A histidine stands on one strand of the target, offering a ring to lean against and nitrogens for hydrogen bonding, beside a mostly nonpolar patch of sheet. The target is a YVTN family beta-propeller domain-containing protein from an Acidobacteriota bacterium, possibly just one domain of it. The binder is a 116-residue nanobody.

Target sequence: MKRNFTMCTALLSLFSITTLAARPSGYHIIKKVTVPGTGGWDYVTVDEAGRRVYITHATQVEVLDADTFELVGTIPNTPGAHGVAIVPEFGRGFATAGKSDYVIIFGLKTLKTLSEVKVGKKPDAIIYDPATKHVFAMNGDSDSTTVINAADGKLAGTIDLGGEPELYQP

Starting nanobody: EVQLVESGGGLVQAGGSLRLSCAASGSTFPIVVMGWYRQAPGKQRVVVASIIGGIIPKYSNSVKGRFTISRDNAKNTVYLQMNSLKPEDTAVYYCWLLDSNDRFYWGQGTQVTVSS

All structures and binding changes here are computed, with nothing measured. Residues are numbered sequentially along each chain, without an antibody numbering scheme.

That histidine is the target's H134, and the nanobody initially meets it with V32 of CDR1 and D102 of CDR3. CDR2 lies over the target's F136 and M138, while framework residues line the target loop from L161 to P165. Each step mutates the nanobody and is compared with the current lead, which at first is the starting design.

If the nanobody undergoes V33I, its complex with the target is predicted to form far less readily. V33, in CDR1, rests against the target's I159, and with isoleucine the model cannot place the binder reliably. Both side chains are branched and nonpolar, so the spot may simply lack room for another carbon. Valine stays.

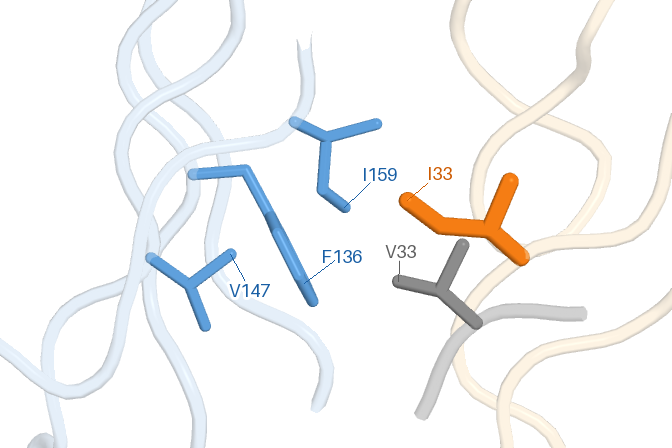
V33I near the target's F136, V147 and I159, with the old side chain gray, the new one orange and target residues blue. Only one of the repeated predictions is pictured each time, with dashes for its possible hydrogen bonds; some don't hold up in repeat predictions, and the text doesn't count them.

D102H is expected to lower affinity sharply. D102 hydrogen-bonds to the target's H134 and N149 and sits against A156, whereas the histidine variant finds no dependable binding position. A bulkier, mostly neutral ring probably cannot stand in for a compact carboxylate, and the mutation is dropped.

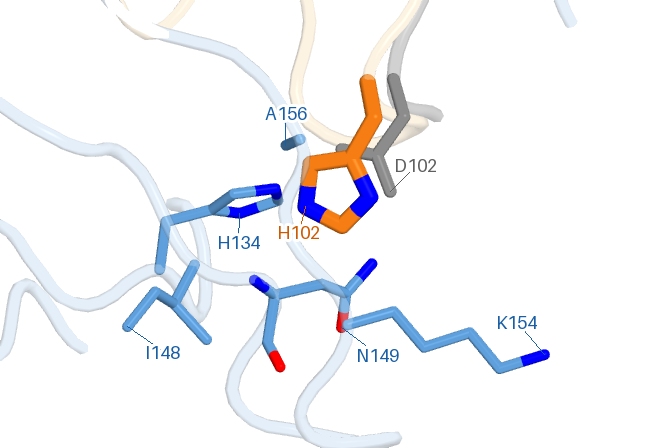
D102H laid onto the earlier design's pose, with the target's H134, I148, N149, K154 and A156.

Think of I52W as a large downgrade to predicted binding. I52, in CDR2, lies against the target's F136 and T145. Tryptophan might seem a natural partner for phenylalanine, but it leaves the docking uncertain, perhaps because its double ring overfills the space. The current lead keeps isoleucine.

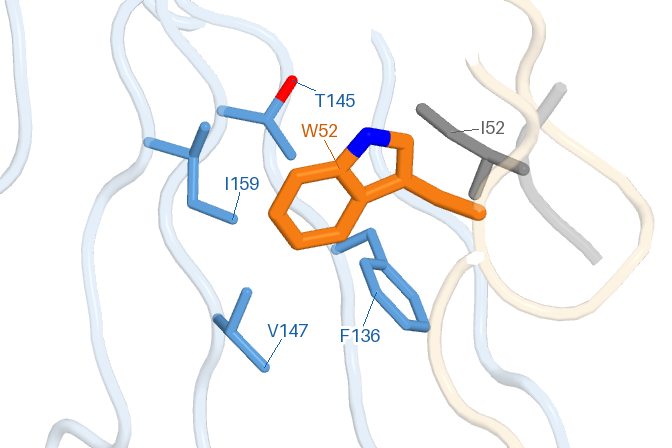
I52W beside the target's F136, T145, V147 and I159.

Flag on S100R: a large predicted affinity loss. S100, in CDR3, only grazes the target's T132, H134 and N149, yet with arginine no trustworthy complex emerges. A long, positive side chain may crowd this corner, which has no acidic residue among those neighbors to welcome it. Serine remains.

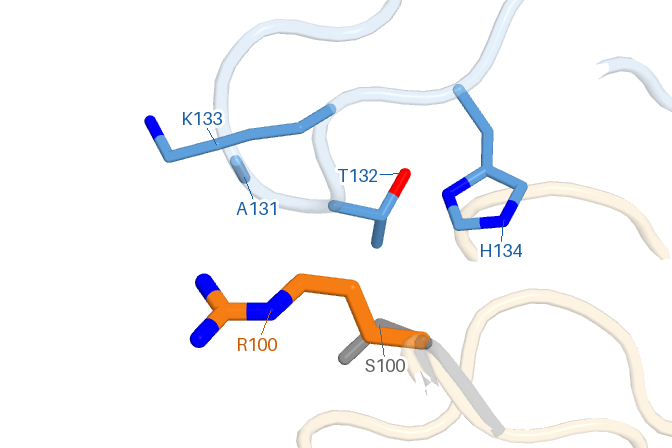
S100R laid onto the earlier design's pose, with the target's A131, T132, K133 and H134.

The Y59F variant's computed affinity falls steeply, so it too is set aside. Y59, in CDR2, merely brushes the target's D143 and L161, but removing its hydroxyl leaves the model unsure where the binder sits. Such faint contacts do not explain a loss this large.

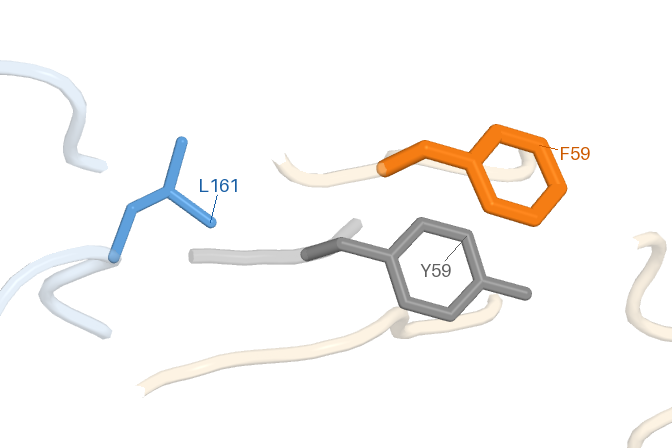
Y59F near the target's L161.

Next to the current lead, the V32P variant is predicted to bind much better. V32 touches the target's T132, H134 and F136. Proline keeps T132 and H134 and lets go of F136, while the nanobody's nearby P30 settles against the target's A131 and T132. Because proline restricts the backbone, it may hold CDR1 in a shape that suits this target loop. V32P is carried forward.

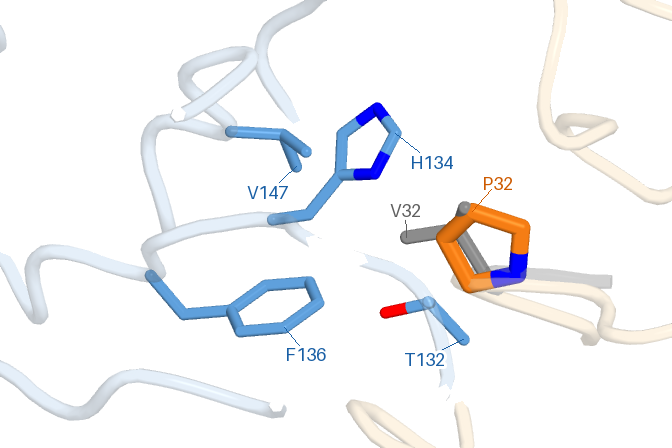
V32P with the target's T132, H134, F136 and V147.

If the nanobody undergoes G53S, the complex is predicted to form more readily. G53, in CDR2, hardly reaches the target's D129 and F136. Serine sits against D129 and hydrogen-bonds to it, a natural role for a small hydroxyl beside a carboxylate and a likely source of the gain.

Contacts also shift farther away. The nanobody's Y37 and R45 pick up the target's P165, and its F104 picks up G157, while its R45 and V47 ease off E164 and its S60 off L161. G53S joins V32P in the current lead.

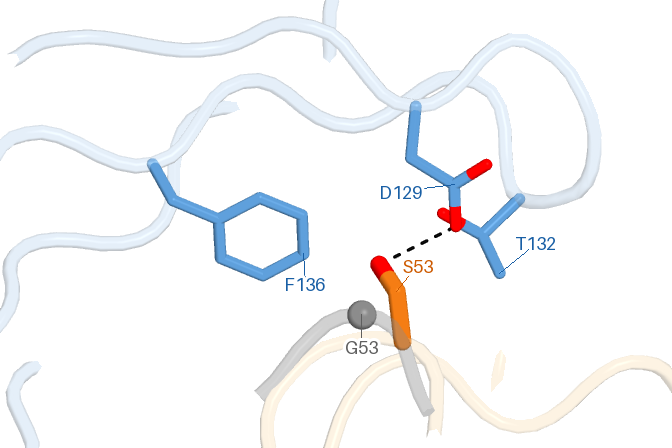
G53S with the target's D129, T132 and F136.

D102Y is expected to cut affinity severely. Aspartate's hydrogen bonds to the target's H134 and N149 give way to a complex the model cannot settle. Tyrosine can hydrogen-bond too, but its hydroxyl is uncharged and sits at the end of a large ring, probably beyond the useful reach. Aspartate stays.

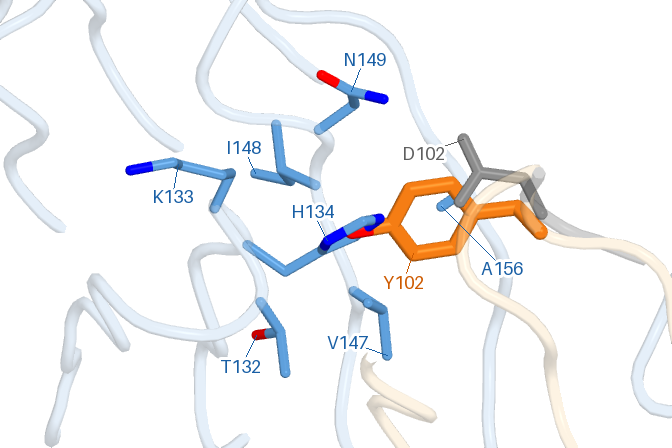
D102Y laid onto the earlier design's pose, with target residues including H134, V147, N149 and A156.

Think of G54V as an upgrade to predicted binding. G54, in CDR2, makes no lasting contact, whereas valine rests against the target's D129. The nanobody's I56 gains the target's M138 and its S60 regains L161. In exchange, its I52 leaves M138 and T145, and its S53 fits less closely against D129 but keeps the hydrogen bond.

Valine cannot pair with a charge, so the benefit probably comes from added surface contact or a reseated CDR2. The current lead now carries V32P/G53S/G54V.

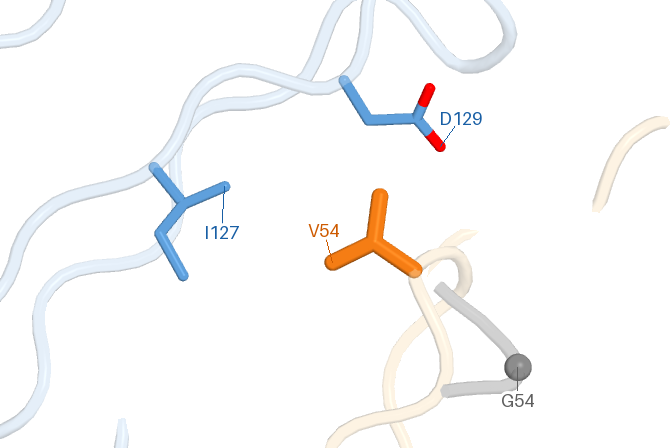
G54V with the target's I127 and D129, the old binder laid onto the new pose.

Flag on D102Y, now made in this updated lead: again a large predicted affinity loss. D102 still bonds to the target's H134 and N149 and touches A156, and tyrosine still yields no credible arrangement. The change in CDR2 evidently does not make up for disturbing CDR3, and the mutation is discarded.

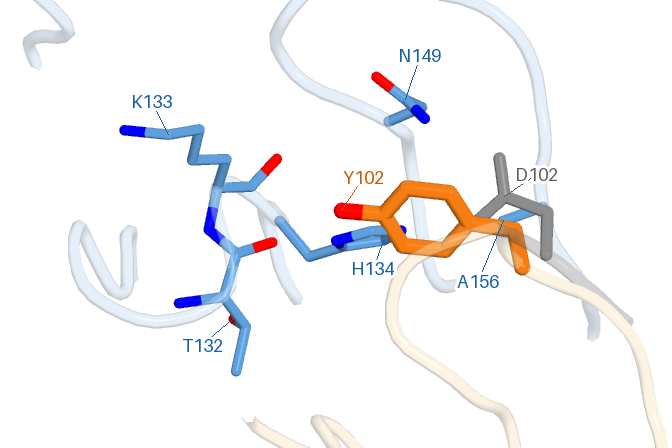
D102Y laid onto the pose of the design carrying G54V, with the target's T132, K133, H134, N149 and A156.

The L98I variant's computed affinity decreases. L98, in CDR3, leans on the target's V147, while isoleucine holds no steady contact. The two are the same size, but isoleucine branches closer to the backbone, which may keep its bulk from reaching V147. Leucine is retained.

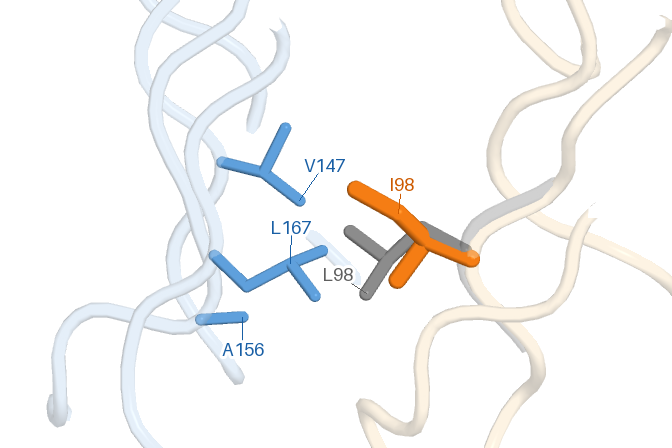
L98I with the target's V147, A156 and L167.

Next to the current lead, the P32L variant is predicted to bind much worse. By now P32 touches the target's T132, H134 and F136, and leucine touches the same residues. Elsewhere the nanobody's I56 gains I127 and its W96 gains P165, but its P30 loses A131, its S60 loses L161 and its L98 loses V147. Keeping the local partners is not enough, which suggests that proline's compact, rigid shape matters. Proline stays.

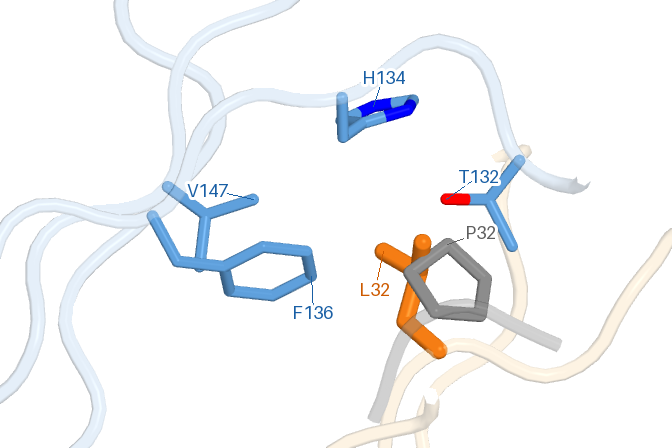
P32L with the target's T132, H134, F136 and V147.

If the nanobody undergoes D102Q, the complex is predicted to form far less readily. Glutamine could in principle bond to the target's H134 and N149 as aspartate does, yet the binder's placement becomes unreliable, and the mutation is dropped. Like histidine and tyrosine, glutamine is larger and lacks the negative charge, so these variants cannot tell us whether size or charge counts more.

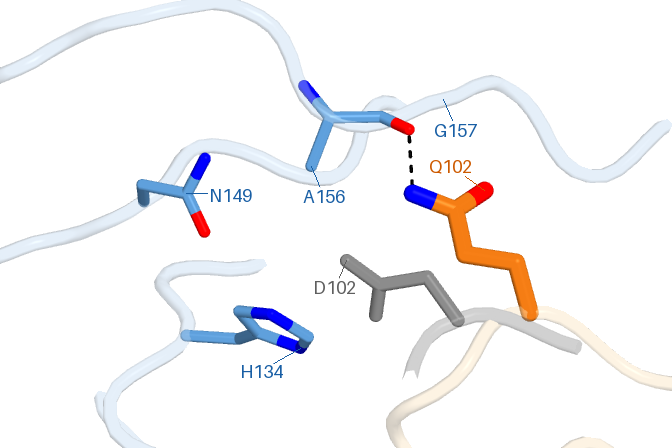
D102Q with the target's H134, N149, A156 and G157.

F104Q is expected to lower affinity. F104, in CDR3, covers the target's P165 and L167, nonpolar partners that glutamine fails to engage. The framework loosens too: its V46 loses the target's G162, and its V47 loses both P165 and a backbone hydrogen bond to G162. The aromatic ring seems to help hold this target loop against the framework, and it is kept.

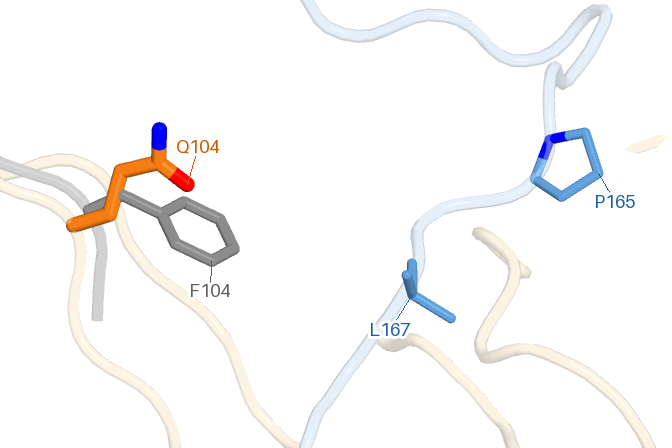
F104Q with the target's P165 and L167.

Think of P32Q as a large downgrade to predicted binding. Where proline nestles against the target's T132, H134 and F136, glutamine leaves the model without a convincing fit. It frees the backbone and brings a long polar chain to a partly aromatic surface, and either could be costly. The current lead is unchanged.

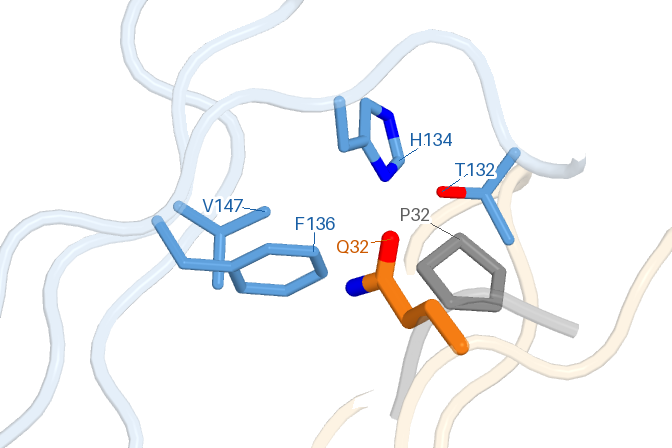
P32Q with the target's T132, H134, F136 and V147.

Flag on P32I: a large predicted affinity loss. Isoleucine keeps proline's contacts with the target's T132, H134 and F136 and adds V147. The nanobody's S100 also gains T132, while its S60 loses L161. These contacts do not account for the drop. With valine, leucine and glutamine also trailing proline, control of the loop's shape is the likelier explanation, and P32 remains.

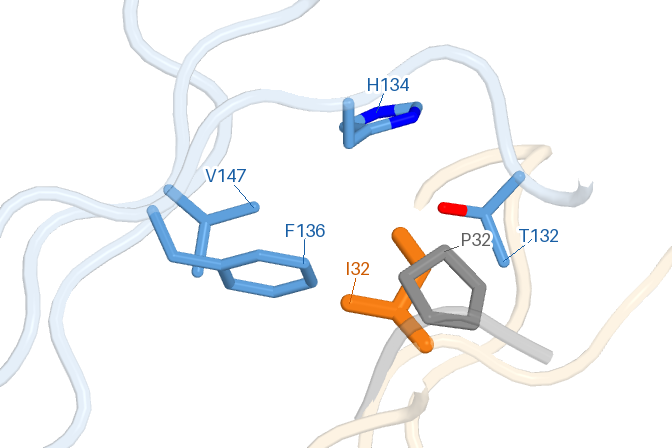
P32I with the target's T132, H134, F136 and V147.

The P30V variant's computed affinity falls sharply. Both proline and valine at this CDR1 position touch the target's A131 and T132. Over in CDR2, I52 gains the target's T145 and V54 loses D129. The local contacts give no explanation, though a more flexible CDR1 might unsettle the neighboring loop. The mutation is not kept.

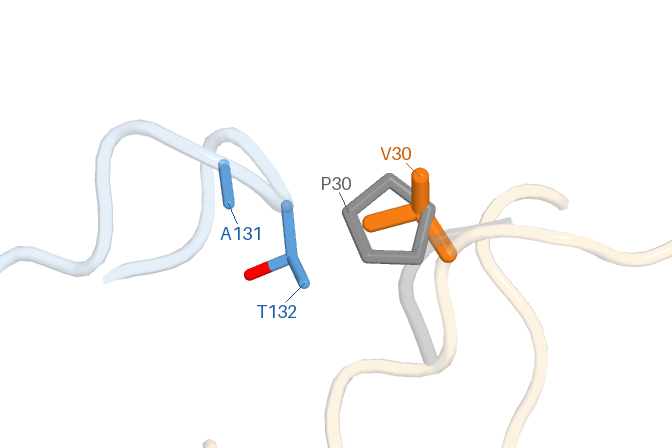
P30V with the target's A131 and T132.

The best design overall is V32P/G53S/G54V, predicted to bind far better than the starting nanobody, with a confidently modelled interface.

Final nanobody: EVQLVESGGGLVQAGGSLRLSCAASGSTFPIPVMGWYRQAPGKQRVVVASIISVIIPKYSNSVKGRFTISRDNAKNTVYLQMNSLKPEDTAVYYCWLLDSNDRFYWGQGTQVTVSS

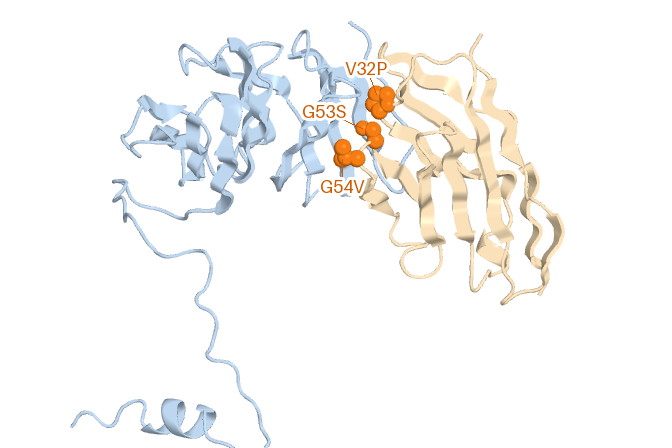
The whole final complex, with the target pale blue, the nanobody pale orange and the side chains that differ from the start as orange spheres.

Against this target, the predictions favor a rigid CDR1, with prolines at binder positions 30 and 32 facing the target's A131, T132, H134 and F136. At the target's D129, they favor a small hydrogen-bond donor at binder position 53 and a valine at 54 over glycines. The target's H134 and N149 are best served by a short, acidic aspartate at binder position 102.

The nonpolar surface calls for closely fitted side chains: the binder's V33 and I52 on F136, its L98 on V147, and its aromatic F104 on P165 and L167. The final model also uses contacts that no step tests directly. The binder's I56 meets M138, its W96 meets I159, its R45 forms a salt bridge with E164, and its V47 backbone hydrogen-bonds to G162 and G163.

The predictions argue against replacing either proline or D102, adding bulk at binder positions 33, 52 or 100, moving the branch at 98, making 104 polar, or removing the hydroxyl of Y59. On this surface, a similar side chain or a longer list of contacts is no guarantee of better predicted binding.